# Reshaping a Nanobody Against a Bacterial Protein's Strands and Loops

The surface this nanobody covers is built mostly from beta strands, with hydrophobic side chains at the centre and acidic loops at the edges. It belongs to a cytoplasmic protein from Gammaproteobacteria.

Target: MSWTLEDLQALIDSRRGWEVDSVDSGTLIINNSEDSLIAYLTVSEQQIVVESILFPEQNVHDVDALNREILQTHKLIPLTNIGVNRVDEVNYYVAYGALSSQAKDKSIIIEIATLFRNAETFIDMYNHHLAY

Starting nanobody: QVQLQESGGGLVQAGGSLRLSCAASGTKIRYLAFGWYRQAPGKERELVAGIYAYDVTNYADSVKSRFTISRDNAKNTVYLQMNSLKPEDTAVYYCAAVYFLENEWAYWGQGTQVTVSS

Structure prediction before any mutation:
């Protein structure tokens, strides 16, 4: 059974600590009240993707060194990956996870909760590459 | 649906200041990146200033140190403070926005005219 955005919103809205907004583009925005992190959830025919922004590329001292370390280490953190998104002229490192569009509801909730926890873990892991 | 409404344009003498506002409705501005664009007659639309996640900002070289982009999440509004205005700043100024997962500006205001007289 494939998830609709409406059914996903209802599922996620039932959870304490999360506030969900839907937007015109078919994305759900999930606010984690505990730490003010935001996750963006999209659904396609094949998958559900959930993403959170970690930090902007401009805060990274040596992008090549960080990217090499990420490729060597991010797979050690279960259920969440790292990529780069571009918003206009600004690149951001993002934490993301992907599930089958037919995933069970418990798996979706676990993925979202794990994403929020792992985003903090990734920031801590790579903090020595960040310049303030 | 997301709607953007600019205000604050007008006629000003060179050396003067204006503050443009972009009021957003239909969403929370904390979910969005914002840009101020301008277009003078016969010219291409150009990015003047952008504000992104973690309040990362960028500016066109022609306006650096003179213009400041900012946002007020409580008022759901983005601002462009324009100081030391020059006749070359004369243009229609547009507010643009995009959700952070999305790569291209999706929402645009109708624009506000700024005219700087010499």
């Amino acid at each position: 059974m494939s998830w609709t955005l409406e059914d996903l919103q209802a599922l996620i809205d039932s959870r304490r600590g999360w506030e969900v907004d839907s937007v015109d583009s078919g994305t759900l925005i999930i606010n984690n009240s505990e730490d003010s992190l935001i996750a963006y959830l999209t659904v396609s025919e094949q998958q559900i993707v959930v993403e959170s922004i970690l930090f902007p590329e401009q805060n990274v001292h040596d992008v090549d060194a960080l990217n090499r370390e990420i490729l060597q280490t991010h797979k050690l953190i279960p259920l969440t990956n790292i990529g780069v998104n571009r918003v206009d002229e600004v690149n951001y490192y993002v934490a993301y996870g992907a599930l089958s569009s037919q995933a069970k509801d418990k798996s979706i909730i676990i993925e979202i909760a794990t994403l929020f926890r792992n985003a903090e873990t990734f920031i801590d892991m790579y903090n020595h590459h960040l310049a303030y | 649906q997301v709607q953007l409404q600019e205000s604050g344009g007008g006629l000003v003498q060179a050396g003067g200041s204006l503050r443009l506002s972009c009021a957003a409705s239909g969403t929370k501005i904390r979910y969005l990146a914002f840009g101020w664009y301008r277009q003078a007659p016969g010219k291409e639309r150009e990015l003047v200033a952008g504000i992104y996640a973690y309040d990362v900002t960028n500016y066109a070289d022609s306006v650096k140190s003179r213009f400041t982009i900012s946002r007020d999440n409580a008022k759901n509004t983005v601002y462009l403070q324009m100081n030391s205005l020059k006749p070359e700043d004369t243009a229609v100024y547009y507010c643009a926005a995009v959700y952070f997962l999305e790569n291209e500006w999706a929402y645009w205001g109708q624009g506000t005219q700024v005219t700087v007289s010499s």

Every structure and outcome here is a computed prediction, with nothing measured in a lab. Residues are numbered sequentially along each chain, rather than by an antibody scheme. Each candidate makes one or two swaps in the working design, meaning the best binder so far, and is compared with it.

## 1. Y31→I

Problem: Is Y31→I, in CDR1, likely to hurt the interaction with the target?

Solution: Yes, it is predicted to hurt badly. The tyrosine hydrogen-bonds to target D21 and N31 and rests against I29 and I38, while its backbone bonds to Y40. With isoleucine, no reliable complex emerges, suggesting that hydrophobicity cannot replace the ring and hydroxyl. The swap is dropped.

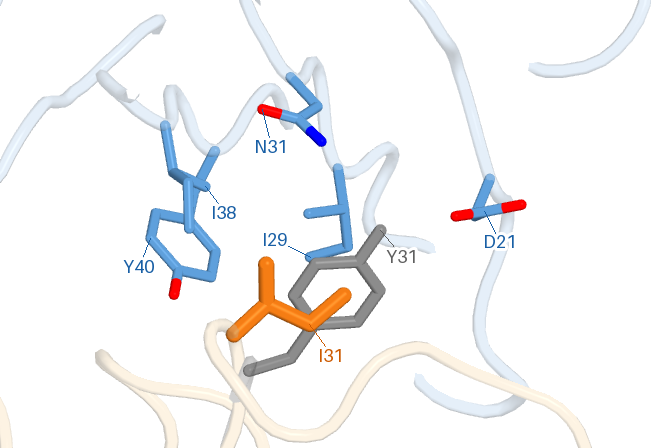
Y31→I beside target D21, I29, N31, I38 and Y40, with the old side chain gray, the new one orange and target residues blue. Throughout, dashed lines are the polar contacts of just the one model drawn; only those that persist from model to model count as bonds in the text.

## 2. F100→T

Problem: Say we engineer F100→T into CDR3. Gain, loss, or no real change in binding?

Solution: No real change is predicted. Phenylalanine touches target Y40, I53 and V87, whereas threonine reaches only Y40. Binder Y31 loses its backbone bond, but Y54 picks up target I53 and L101 picks up N85, perhaps compensating. The working design keeps F100.

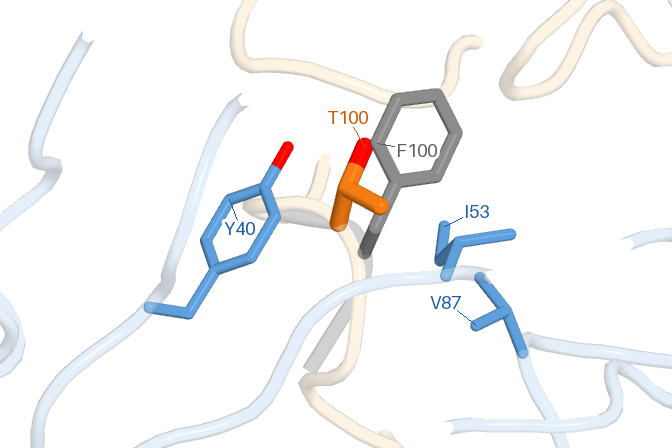
F100→T with target Y40, I53 and V87.

## 3. Y99→N

Problem: Is the CDR3 variant Y99→N worth synthesizing for tighter binding?

Solution: No, it is expected to bind far worse. Tyrosine covers target V23 and I29, and the asparagine variant finds no convincing position on the target. A small polar amide probably suits this greasy patch poorly, so we move on without it.

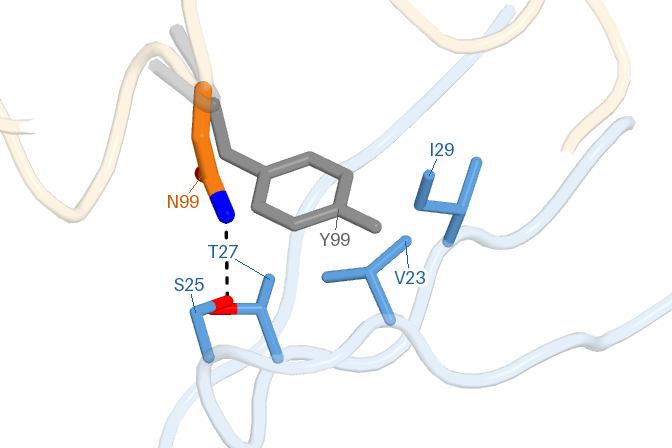
Y99→N near target V23, S25, T27 and I29.

## 4. R30→F

Problem: Would R30→F, in CDR1, compromise the binder's hold?

Solution: Yes, the predicted hold weakens. Arginine hydrogen-bonds to target N31 and the S36 backbone, and leans on I38. Phenylalanine, lacking side-chain donors, keeps only I38. Binder K28, Y31 and W105 each lose a polar link too, so the cost may spread beyond this site. R30 stays.

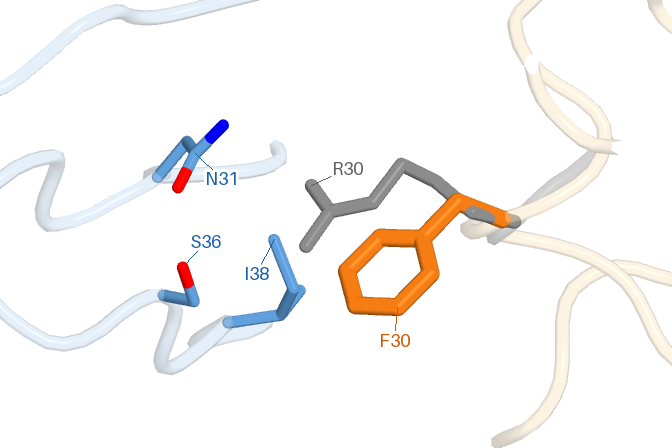
R30→F alongside target N31, S36 and I38.

## 5. Y31→N

Problem: Does Y31→N hurt binding?

Solution: Yes, severely, by prediction. The complex can no longer be modelled with confidence. Asparagine can form hydrogen bonds, but is probably too short to reach target D21 and N31 while covering I29 and I38. Tyrosine does both jobs and remains.

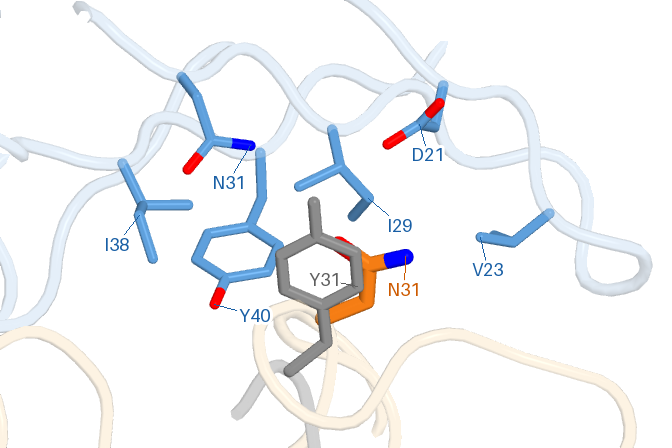
Y31→N amid target D21, V23, I29, N31, I38 and Y40.

## 6. V56→K + Y107→P

Problem: Is binding worse or better with V56→K + Y107→P?

Solution: Far worse, as computed. V56 in CDR2 sits against target P56 and Q58, while Y107 in CDR3 only grazes D24. The variant has no dependable binding mode. Lysine adds charge and proline restricts the backbone, so either could be responsible. Neither is kept.

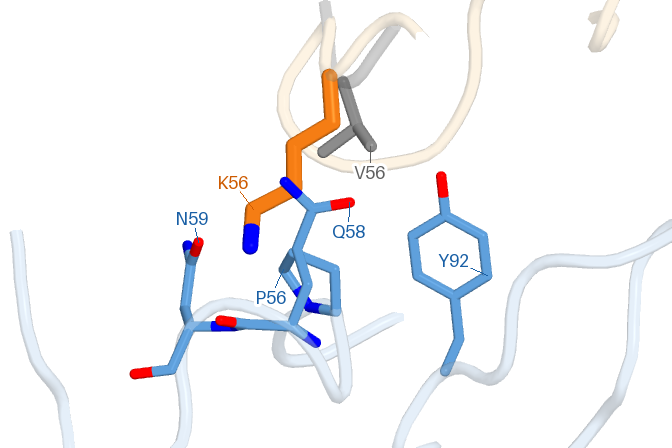
V56→K laid onto the earlier design's pose, with target P56, Q58, N59 and Y92.

## 7. A53→N + F100→P

Problem: Could A53→N + F100→P harm the interaction?

Solution: No, the pair is predicted to help. In CDR2, asparagine keeps alanine's contact and backbone bond with target Y92 and adds I53. Proline retains target Y40 and I53, gives up V87, and may stiffen CDR3. Binder Y54 also gains target I53, although the K28–D21 salt bridge and W105–D88 hydrogen bond disappear. The credit cannot be divided, and both swaps enter the working design.

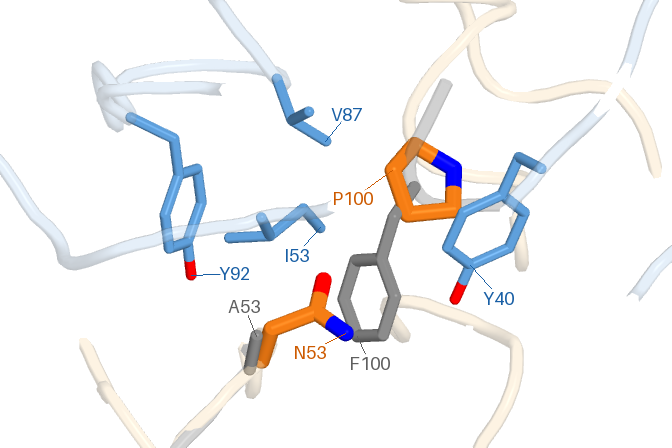
A53→N + F100→P with target Y40, I53, V87 and Y92.

## 8. Y99→I

Problem: Suppose we introduce Y99→I. Gain, loss, or no real change?

Solution: A predicted gain. Tyrosine contacts target V23 and I29, whereas isoleucine nestles among V23, T27 and Y40. Binder Y107 now meets V23 as well. A compact, branched hydrophobe seems to fit here better than a long ring, and I99 is carried forward.

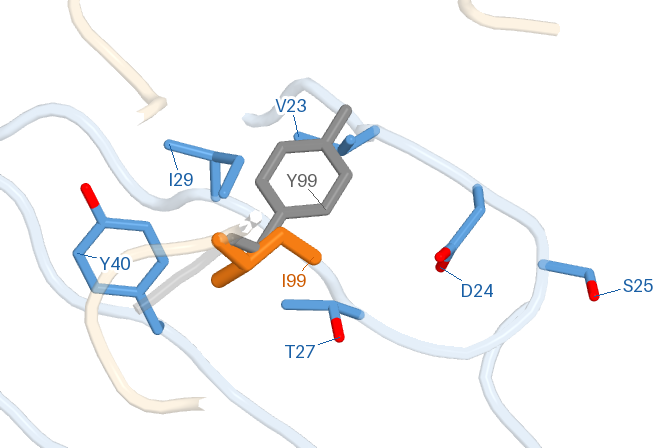
Y99→I among target V23, D24, S25, T27, I29 and Y40.

## 9. Y31→V + L101→V

Problem: Is Y31→V + L101→V worth making for a tighter binder?

Solution: No, predicted binding is far worse. Y31 supplies its hydrogen bonds to target D21 and N31, and L101 in CDR3 lies against Y40, E51 and I53. With both shortened, no credible complex forms. The earlier swaps at position 31 make it the likely culprit, but L101→V is untested alone. Both are discarded.

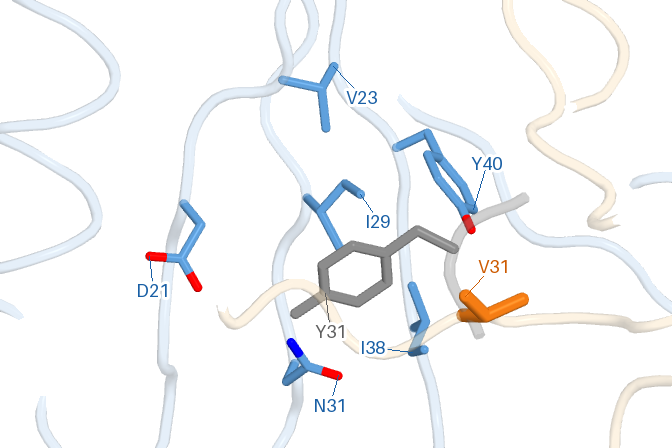
Y31→V with target D21, V23, I29, N31, I38 and Y40.

## 10. Y52→F + I99→Y

Problem: Would Y52→F + I99→Y loosen the binder's grip?

Solution: Yes, the modelled grip loosens. In CDR2, phenylalanine keeps target V90 and Y92 and adds P56, but lacks the hydroxyl for bonding to D88. Y99 holds only V23, losing T27 and Y40. The binder shifts, bringing its Y54 toward target L37 and I38. Undoing Y99→I plausibly contributes, leaving the cost of Y52→F uncertain. The working design stands.

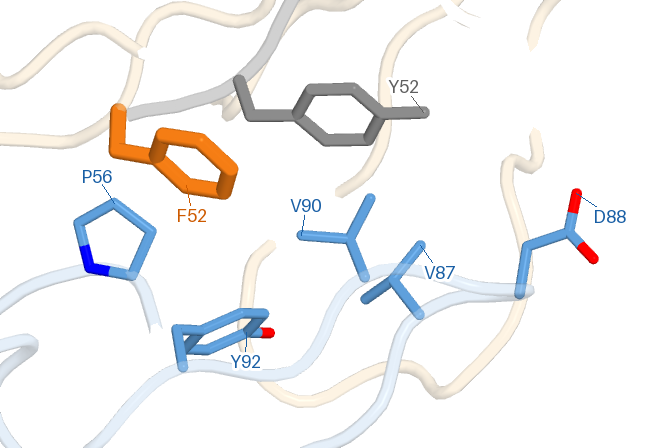
Y52→F beside target P56, V87, D88, V90 and Y92.

## 11. I99→R

Problem: Does I99→R damage binding?

Solution: Yes, the predicted damage is large. Arginine forms a salt bridge with target D24 but abandons isoleucine's contacts with V23, T27 and Y40. Neighbouring binder P100 also loses target I53. A charge pair at the edge apparently cannot repay the lost packing, so I99 stays.

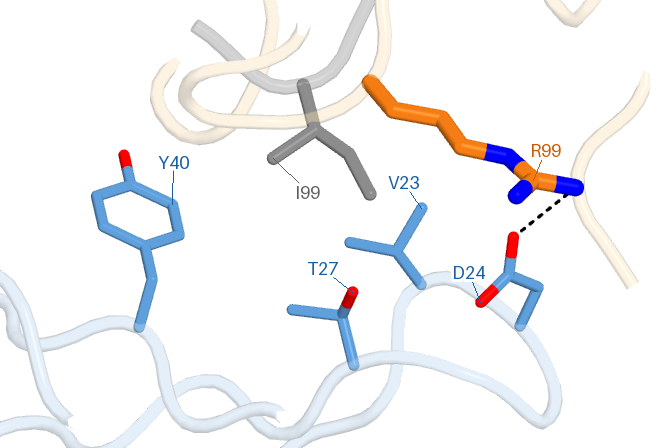
I99→R with target V23, D24, T27 and Y40.

## 12. I99→N + Y107→I

Problem: Is binding worse or better with I99→N + Y107→I?

Solution: Much worse, by prediction. I99 fills the patch at target V23, T27 and Y40, while Y107 now touches V23 and hydrogen-bonds to D24. The variant cannot be placed reliably. Asparagine at 99 had that effect alone in the starting design, so we learn little about Y107→I. Neither swap survives.

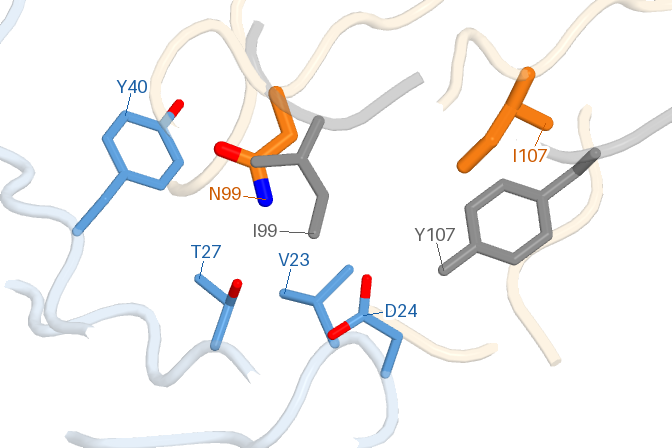
I99→N + Y107→I near target V23, D24, T27 and Y40.

## 13. T27→I

Problem: Is T27→I, in the binder's CDR1, likely to hurt the interaction?

Solution: Yes, it is expected to hurt. Threonine only brushes target S22 and V23, while isoleucine presses against V23. The binder shifts and makes new contacts with target V90, P56 and L37, but its Y31 and Y54 each lose a hydrogen bond and Y107 leaves V23. The changed seating may outweigh the added packing. Threonine is retained.

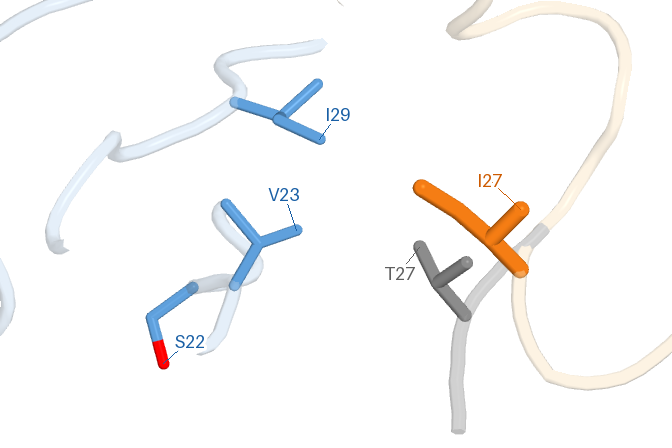
Binder T27→I next to target S22, V23 and I29.

## 14. R30→S + E102→S

Problem: Say we build in R30→S + E102→S. Gain, loss, or no real change?

Solution: A computed loss. Serine at 30 gives up arginine's hydrogen bond to target N31 and merely skims Y40. Position 102, in CDR3, makes only faint contacts before and after. The missing bond echoes R30→F, though this pair cannot isolate the cause. Both swaps are left behind.

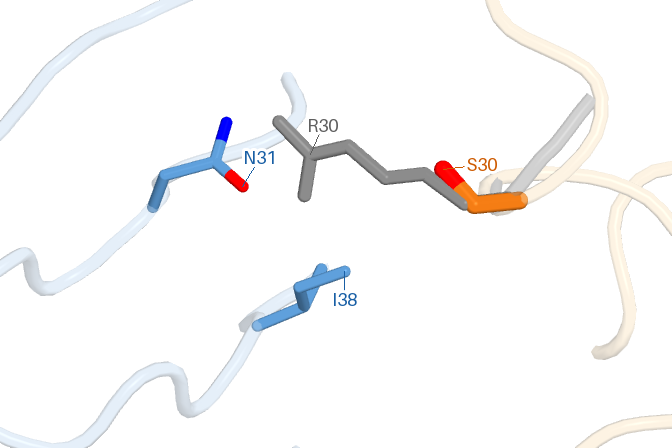
R30→S with target N31 and I38.

## 15. T27→I + L32→V

Problem: Is the CDR1 variant T27→I + L32→V worth synthesizing?

Solution: No, it is predicted to bind far worse. Both positions have only glancing contacts, with 32 moving from target V23 to Y40. The binder shifts again, and despite a new bond from its N58 to target Q58, it loses the Y31–N31 bond and Y107–V23 contact. The drop exceeds that of T27→I alone, hinting that L32 helps support the loop. The pair is rejected.

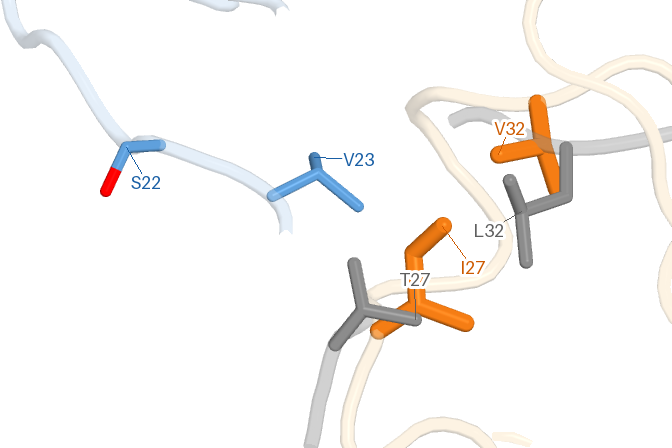
Binder T27→I + L32→V beside target S22 and V23.

## 16. E102→Y

Problem: Would E102→Y compromise the hold on the target?

Solution: Unlikely; the predicted hold tightens. Glutamate lightly touches target T27, R86 and V87, and tyrosine adds only a slight touch of T42, so direct contacts explain little. Elsewhere, binder K28 regains its salt bridge with D21, V56 reaches V90, and N103 bonds to the D88 backbone. Removing a negative charge near an acidic surface may also help. Y102 joins the working design.

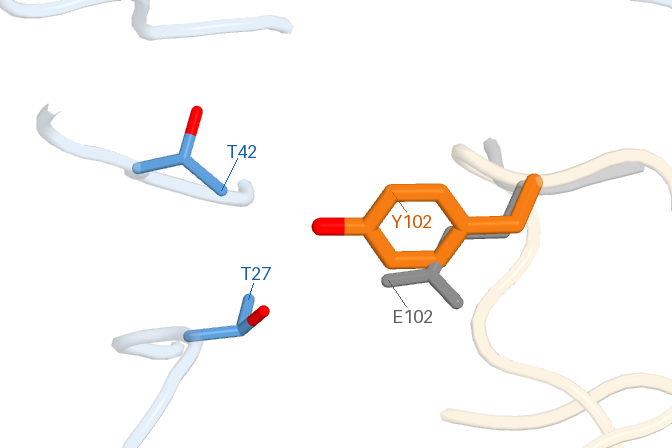
E102→Y with target T27 and T42.

## 17. Y52→W + Y54→W

Problem: Does Y52→W + Y54→W, in CDR2, hurt binding?

Solution: Yes, modelled binding weakens. W52 keeps target V87, V90 and Y92 but loses the hydrogen bond to D88. W54 keeps I53 and F55 but loses tyrosine's bonds to the I53 and L54 backbone. Binder N53 also leaves target Y92, and a few new contacts elsewhere seem not to compensate. Missing hydroxyls or extra bulk at either site could be responsible. Both tyrosines stay.

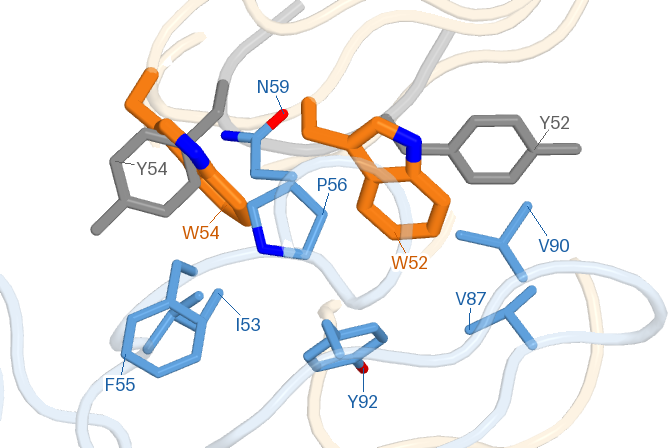
Y52→W + Y54→W among target I53, F55, P56, N59, V87, V90 and Y92.

## The resulting design

The best design carries A53→N + Y99→I + F100→P + E102→Y. It has a confidently modelled interface and is predicted to bind far better than the start.

Final nanobody: QVQLQESGGGLVQAGGSLRLSCAASGTKIRYLAFGWYRQAPGKERELVAGIYNYDVTNYADSVKSRFTISRDNAKNTVYLQMNSLKPEDTAVYYCAAVIPLYNEWAYWGQGTQVTVSS

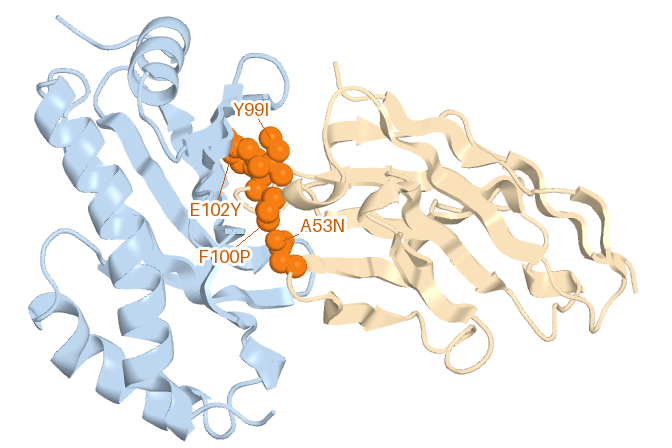
The whole final complex, with the target pale blue, the binder pale orange and side chains that differ from the start as orange spheres.

## What this target wants

The predictions favor tyrosine at binder position 31, bonding to target D21 and N31 while covering I29 and I38, with arginine beside it at 30. Position 99 wants a hydrophobe against target V23, T27 and Y40, and isoleucine is the best one tried. Position 100 can do without a ring as large as phenylalanine's, and proline there does well together with N53. At 102, tyrosine is favored over glutamate.

In CDR2, the favored designs keep Y52 bonded to target D88 and Y54 bonded to the I53 and L54 backbone, though both were only changed in paired swaps.

The predictions argue against small replacements for Y31, asparagine or arginine at 99, and isoleucine at binder position 27. They also warn against chasing one new contact when it costs central packing or shifts the binder away from its existing hydrogen bonds.